A binder for this site has to cover a patch of nonpolar side chains while also accommodating the charges, amides and exposed backbone around it. The target is a bacterial AraC effector-binding domain-containing protein, and the binder is a helical minibinder of 90 residues.

Target sequence: MTKGFKIIGISVRTSNRDNQAAQDLGNLWNQFYSENIFDKIPNKASNKILSIYTDYKSDYTDEYTTIIGVPVTSLENIPKGLIGREFEPDNFQKFTAKGEMPKAVVEVWCNIWDKDKDLNRKYSYDFEVYDEKSQNGSDSEVEIYIATNNHS

Starting binder: SEAEEEFRAITELYNAIMEQAERELERLERSGGGSDEERARKLFRLIVIVAVLFYWIKNMVANGADEDQVLSDIAFLERLLRELKRFLRQ

Here is the predicted structure of the unmutated complex.
């Protein structure tokens, strides 16, 4: 279960159709690092980088917004070119991707999509957490949070 | 390098199979649902997964990532591409 949070970062509107997301997500991550976005974000609440999927038109088969950003304590003084968002508290089911990236994360998402209806997904927002555990070669870990209508 | 040669080879296979897969998905979606709806959903998932992995590897090669890691990921992509090809033959 996750409390609400504020985030500052960069975003793109995309979909999983026509290889759009595959290219847009890669470009967004490249932008995040090449433009030193992490260093530009003020008021950091943590050193974690979140990849957030939100503003779903329907489900994973349709348009959605992706945000790459860092949790912050305040949305004041958002740098030019960056966006700020606030996310309400929600209920999540957590999955842990363990192993070499990107294979480990890809395999977890495959399982999530195979169980899509069984998970009772809310499609409010979903996110992946990247910190020092995510950069440990074959021992890497990435947590993936899926919003659900269920209580744990 | 070996990784670069392998990536050029997998790119040709990727382009050929994905072109076929995208056409089949369009065909299934035009058919108006019915028995083809589940097949379209499975095909859609495979297309997305394969594309994400392909562009990940492309970025690794462009950025000079570790050769053994790139080759391992190419092998994984090749397995997924062959699974997709088998799916298209059904």
């Amino acid at each position: 279960m996750t409390k609400g949070f504020k985030i500052i970062g960069i975003s793109v509107r995309t979909s999983n159709r026509d290889n759009q997301a595959a290219q847009d997500l890669g470009n967004l991550w490249n932008q995040f690092y090449s433009e030193n976005i992490f260093d530009k974000i003020p008021n950091k609440a943590s050193n974690k980088i979140l990849s957030i999927y939100t503003d779903y038109k329907s489900d994973y088969t349709d348009e959605y917004t992706t945000i790459i950003g860092v949790p912050v304590t305040s949305l004041e003084n958002i740098p030019k070119g960056l966006i700020g968002r606030e996310f309400e508290p929600d209920n999540f089911q957590k999955f842990t991707a363990k192993g070499e990236m990107p294979k480990a994360v890809v395999e977890v998402w495959c399982n999530i999509w195979d169980k899509d209806k069984d998970l009772n997904r809310k499609y409010s927002y979903d996110f992946e957490v990247y910190d020092e555990k995510s950069q440990n070669g074959s021992d890497s870990e990435v947590e993936i949070y899926i919003a659900t209508n269920n209580h744990s | 390098s070996e990784a670069e040669e392998e990536f050029r080879a997998i790119t040709e296979l990727y382009n050929a199979i994905m072109e076929q897969a995208e056409r089949e998905l369009e065909r299934l979606e035009r058919s108006g649902g019915g028995s083809d709806e589940e097949r379209a959903r499975k095909l859609f998932r495979l297309i997305v997964i394969v594309a994400v992995l392909f562009y990940w590897i492309k970025n690794m090669v462009a950025n000079g990532a570790d050769e053994d890691q790139v080759l391992s990921d190419i092998a994984f992509l090749e397995r997924l591409l062959r699974e997709l090809k088998r799916f298209l033959r059904q």

Binder helix 2 makes most of the initial contact: F44 lies against target loop residues N16, R17, Y60 and T61, R45 and V48 meet target W113, and W56 rests on target M101 and P102. Helices 1 and 3 reach the edges of the site. All structures and effects here come from computational prediction, not measurement. Each trial modifies the working design, meaning the best one so far, and is compared with it.

Computed against the starting design, V52I/D73N is positive for binding. On helix 2, isoleucine rests on target A22 much as valine does. On helix 3, aspartate 73 only grazes target P102, whereas asparagine settles against it and hydrogen bonds to the backbone of target M101 and K103. An amide can donate hydrogen bonds as well as accept them, which plausibly suits this backbone, though neither substitution is tested alone. Both enter the working design.

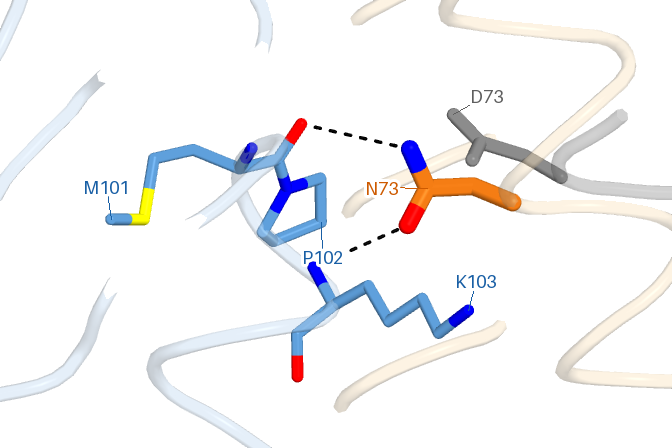
D73N beside target M101, P102 and K103, with the old side chain in gray, the new one in orange and target residues in blue. In every panel, a dashed line is a polar contact in that particular model; some don't hold up in repeat predictions, and the text doesn't count them.

With N63G/N73D, predicted binding suffers. Restoring aspartate at binder position 73 gives up the backbone hydrogen bonds just gained, while glycine at 63 removes a light contact with target N30 and may loosen helix 2. This fits a useful role for the amide at 73, but the glycine could share the blame.

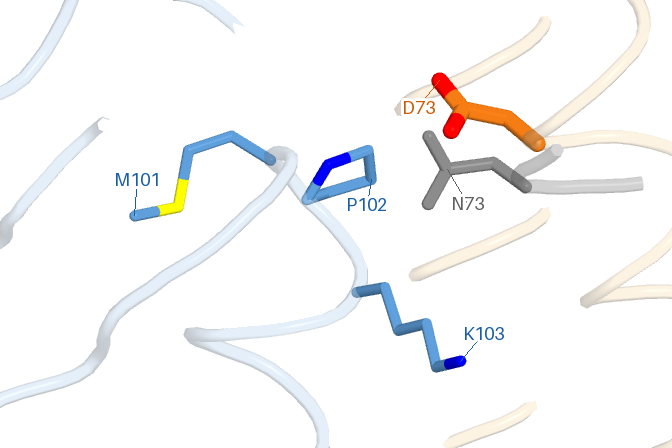
N73D beside target M101, P102 and K103.

The A51V variant has much lower predicted affinity than the working design. Alanine on helix 2 just brushes target N19 and A22. Valine presses against both, but its binder neighbor I52 loses contact with A22. The branched side chain probably crowds a spot where the helix needs to lie close to the target.

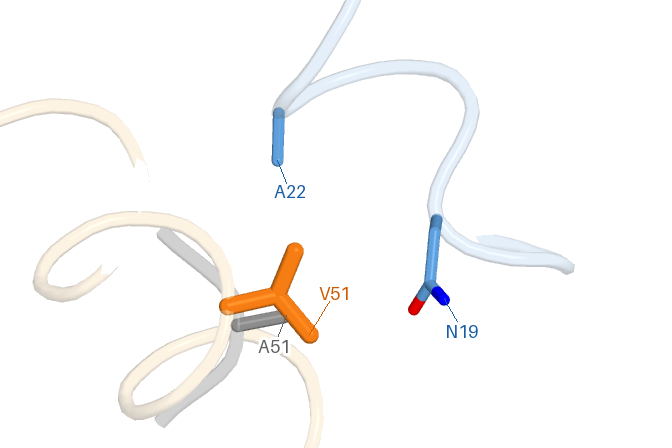
A51V with target N19 and A22.

Once S72H/R79E is introduced, the binder is modelled as neither tighter nor weaker. On helix 3, histidine gives up the serine's hydrogen bond to target E100, while glutamate removes a positive charge from beside target K103 without finding a partner. A loss and a gain may cancel, or both may be minor. The pair is not kept.

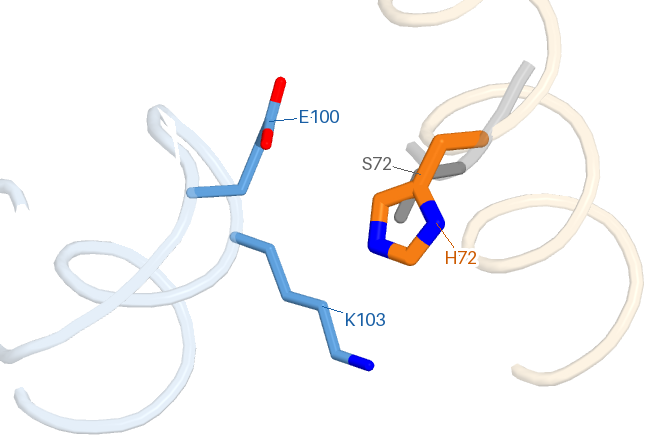
S72H near target E100 and K103.

Should E29W be made, recognition of the target is expected to deteriorate. The helix 1 glutamate forms a salt bridge with target R17, which tryptophan merely skims, and binder W56 and M60 lose contacts with target V105 and P102. Either the missing charge or the added bulk could matter, and this trial alone cannot separate them.

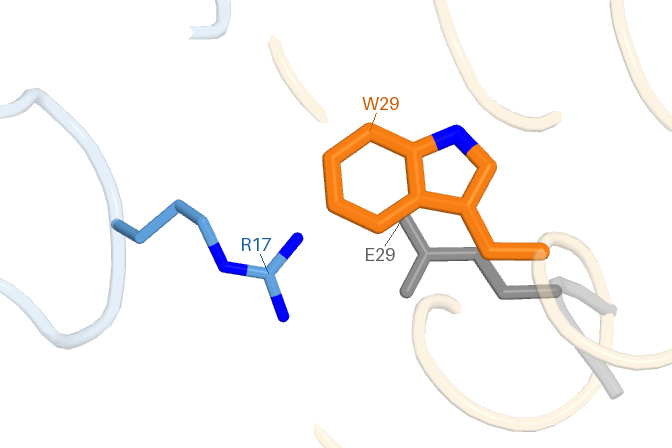
E29W next to target R17.

Set against the working design, L25N/F44Y computes as negative for binding. Tyrosine 44 keeps the phenylalanine's contacts with target Y60 and T61 but loses N16 and R17. Asparagine 25 on helix 1 drops the leucine's faint contact with that same arginine, and the salt bridge from binder E29 goes too. Added polarity at either position may disturb the fit around target R17.

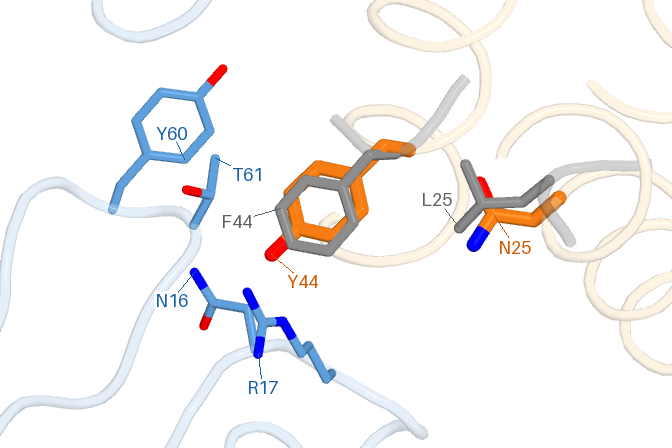
F44Y and L25N with target N16, R17, Y60 and T61.

As for R45E, modelled binding suffers. Like the arginine, glutamate on helix 2 hydrogen bonds to target Y60 and lies against Y60 and W113. However, it also brings a negative charge close to target D114, so repulsion is the likely cause.

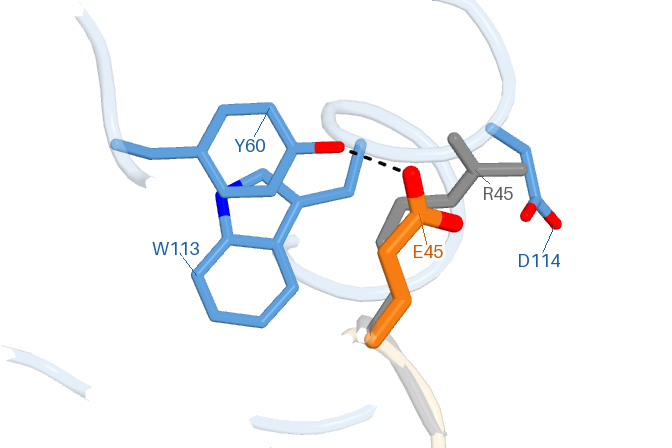
R45E among target Y60, W113 and D114.

For the Y14L/S72A variant, predicted affinity is lower. Each substitution removes a hydroxyl: leucine on helix 1 loses the tyrosine's glancing contact with target N19, and alanine on helix 3 cannot hydrogen bond to target E100. Binder R45 also loses its hydrogen bond to target Y60. The cost cannot be assigned to either position.

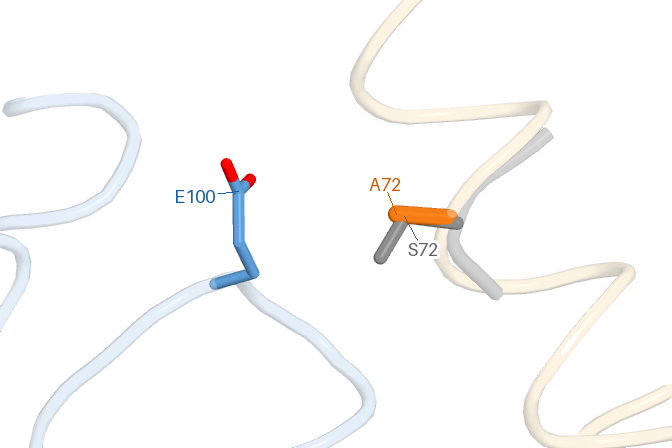
S72A beside target E100.

Once L25V/R45M is introduced, the design becomes a far weaker binder in the prediction. Before the change, binder L25 lightly touches target R17, and binder R45 lies across target Y60 and W113, hydrogen bonding to the tyrosine. Methionine lacks arginine's polar tip, and valine is less suited to a helix than leucine. Either might contribute, but the variant cannot be placed reliably on the target, so its contacts are unknown.

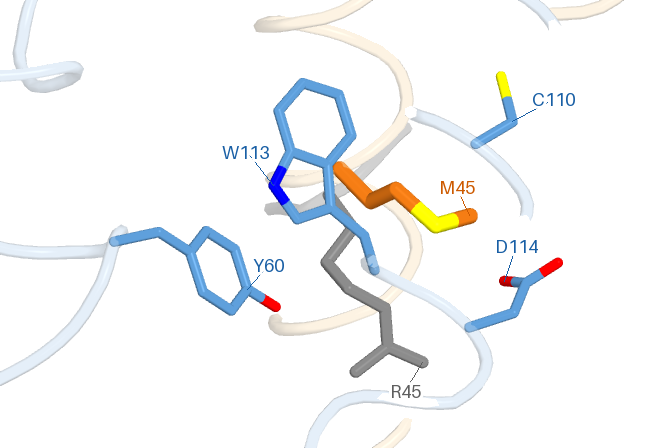
R45M with target Y60, C110, W113 and D114.

Should Q69K be made, predicted recognition will deteriorate. Glutamine on helix 3 hydrogen bonds to the backbone of target M101. Lysine finds no lasting partner, and binder N73 loses its own bond to M101 as well. A neutral amide seems to suit this loop better than a long, charged side chain, perhaps partly by keeping its neighbor in position.

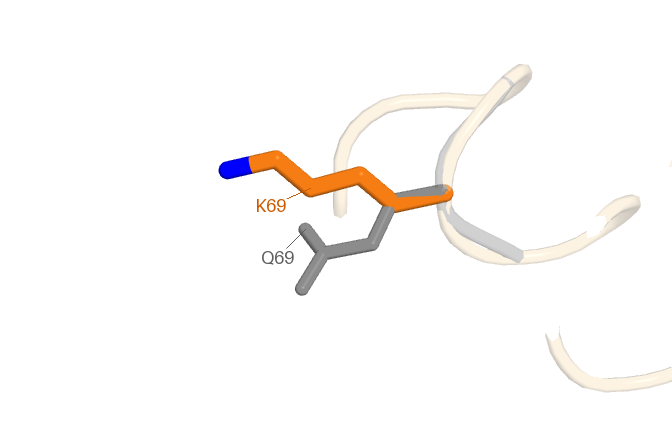
Q69K, with the old binder laid onto the new pose and no target residue near enough to be drawn.

Computed against the working design, F44T/N59Y is strongly negative for binding. Threonine removes the ring that spans target N16, R17, Y60 and T61, while farther along helix 2 a bulky tyrosine replaces the asparagine bonded to target N30. No trustworthy arrangement of the complex emerges, so lost packing and new crowding both remain conjectures.

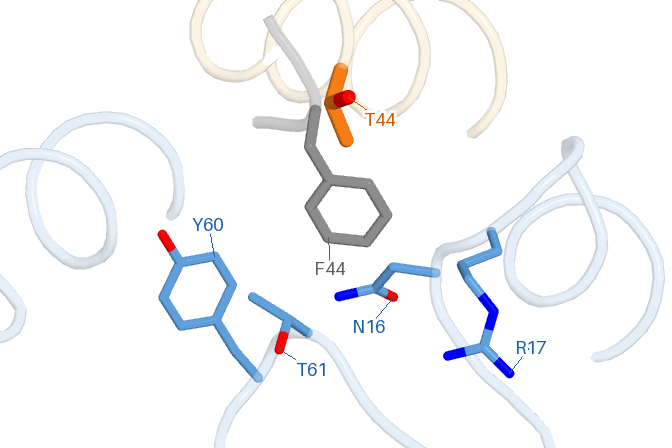
F44T with target N16, R17, Y60 and T61.

In the case of E29D, predicted binding is essentially unaffected, and the working design keeps its glutamate. The shorter aspartate no longer forms the salt bridge with target R17. That bridge therefore looks dispensable, and the earlier tryptophan result more likely reflects bulk or the loss of a nearby negative charge.

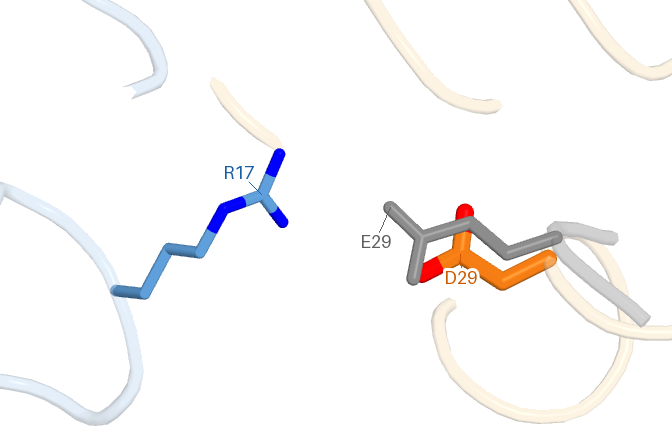
E29D next to target R17.

The M18D variant shows higher computed affinity for the target. Methionine on helix 1 only brushes target N19, whereas aspartate hydrogen bonds to it. Binder Y14 now bonds to the same asparagine, and binder A51 closes against it. A short hydrogen bond acceptor appears to organize the binder around this amide as methionine cannot. The substitution is carried forward.

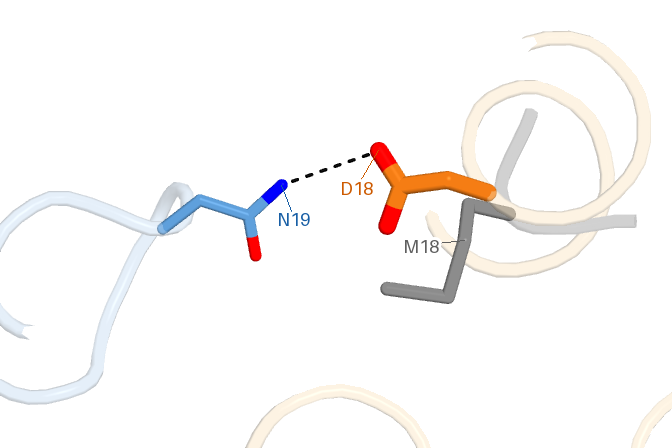
M18D beside target N19.

Once L46R/R79K is introduced, the design is predicted to become a tighter binder. Position 46 on helix 2 has no consistent target contact as either leucine or arginine. On helix 3, lysine 79 keeps the positive charge but no longer sits close to target K103, which may ease repulsion. Yet binder R45 loses a salt bridge with target D114, and the contacts do not clearly explain the gain. Both substitutions join the working design.

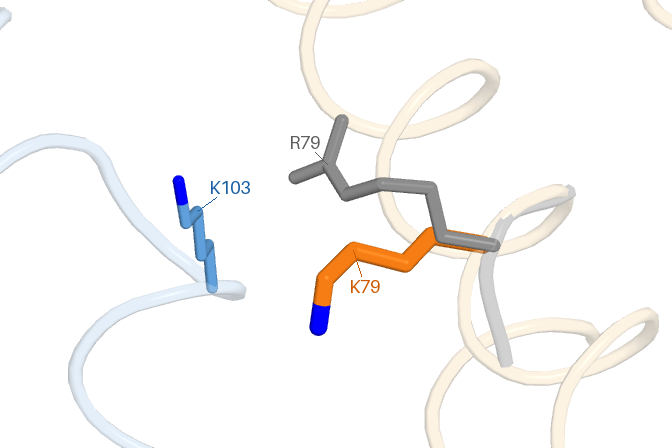
R79K with target K103.

Should Y55K be made, recognition is predicted to worsen. Tyrosine on helix 2 covers target A22 and Q23, while lysine retains only A22, and binder N63 loses a hydrogen bond to target N30. A broad ring probably covers this stretch of target helix better than a thin, flexible chain.

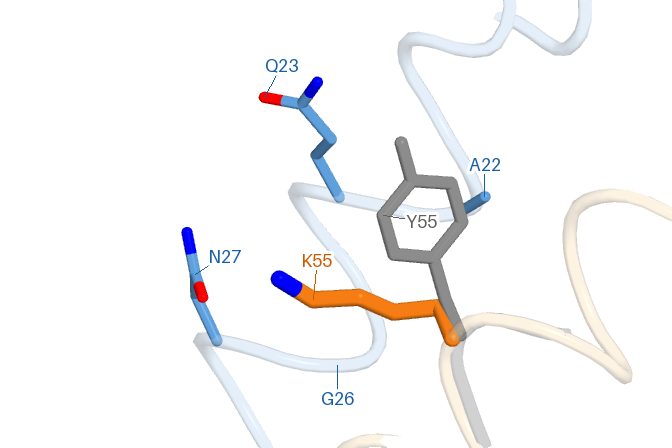
Y55K facing target A22, Q23, G26 and N27.

Compared with the working design, I49Q/Y55K computes as negative for binding. Binder I49 on helix 2 nestles against target W109, C110 and W113, and glutamine lets go of W109. Lysine 55 again loses target Q23. Since Y55K alone gives a similar predicted setback, any separate cost of the glutamine is uncertain.

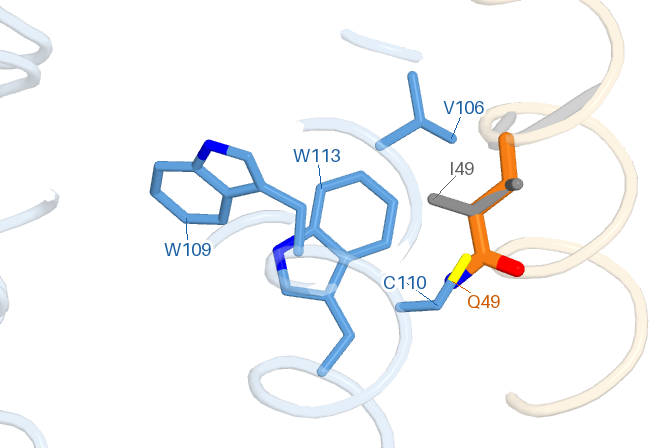
I49Q among target V106, W109, C110 and W113.

With I49K/Y55M, modelled binding suffers badly. Lysine 49 touches target V106 and C110 but abandons W109 and W113, whereas methionine 55 preserves the contacts with target A22 and Q23. Placing a charge in this nonpolar patch is the likelier cause, although the methionine is not tested separately.

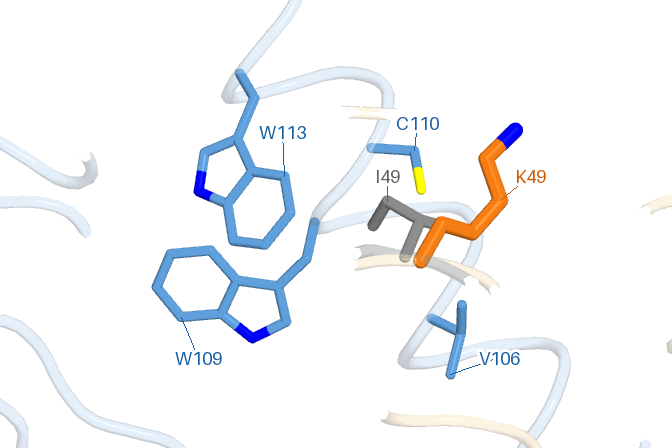
I49K among target V106, W109, C110 and W113.

The W56K/M60W variant has far lower predicted affinity. On helix 2, lysine 56 stays against target P102 but loses the tryptophan's reach to V105. The new tryptophan at 60 adds target M101 to the methionine's P102 contact, while binder N63 and Q69 lose their hydrogen bonds to target N30 and M101. A charge on nonpolar surface, extra bulk beside the loop, or both could be responsible.

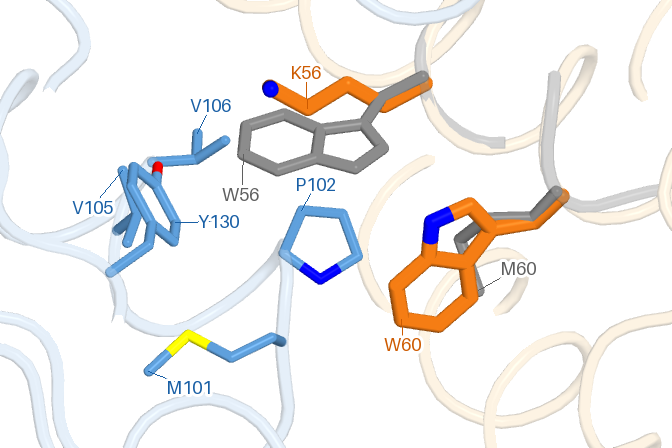
W56K and M60W with target M101, P102, V105, V106 and Y130.

The best design overall carries M18D/L46R/V52I/D73N/R79K. It is predicted to bind far better than the starting design, and its interface is modelled with confidence.

Final binder: SEAEEEFRAITELYNAIDEQAERELERLERSGGGSDEERARKLFRRIVIVAILFYWIKNMVANGADEDQVLSNIAFLEKLLRELKRFLRQ

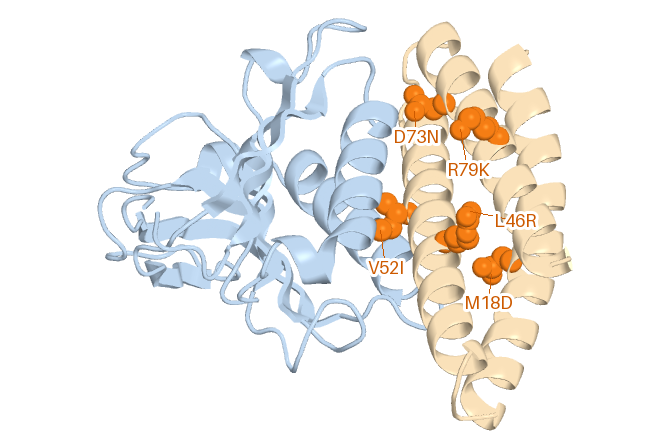
The whole final complex, with the target in pale blue, the binder in pale orange and the side chains that differ from the start as orange spheres.

For this target, the predictions favor a largely nonpolar face on binder helix 2: F44 against the target loops bearing R17 and Y60, V48 and I49 by target W113, I52 and Y55 over target A22, and W56 and M60 at target P102. Binder L53 and, from helix 3, F76 extend that face onto target V106. Single substitutions support a small residue at 51, tyrosine over lysine at 55, and arginine over glutamate at 45. The other preferences on this face rest on paired changes or contacts alone.

Around that face, the predictions favor well-placed hydrogen bonding groups. Binder D18 and Y14 meet target N19, binder N59 and N63 meet target N30, and the neutral amides of binder Q69 and N73 engage the target backbone around M101. Salt bridges at the edge appear less important. The changes to avoid are extra bulk at binder positions 29 and 51, a negative charge beside target D114, and lysine in place of either the amide at 69 or the nonpolar and aromatic side chains that face the target.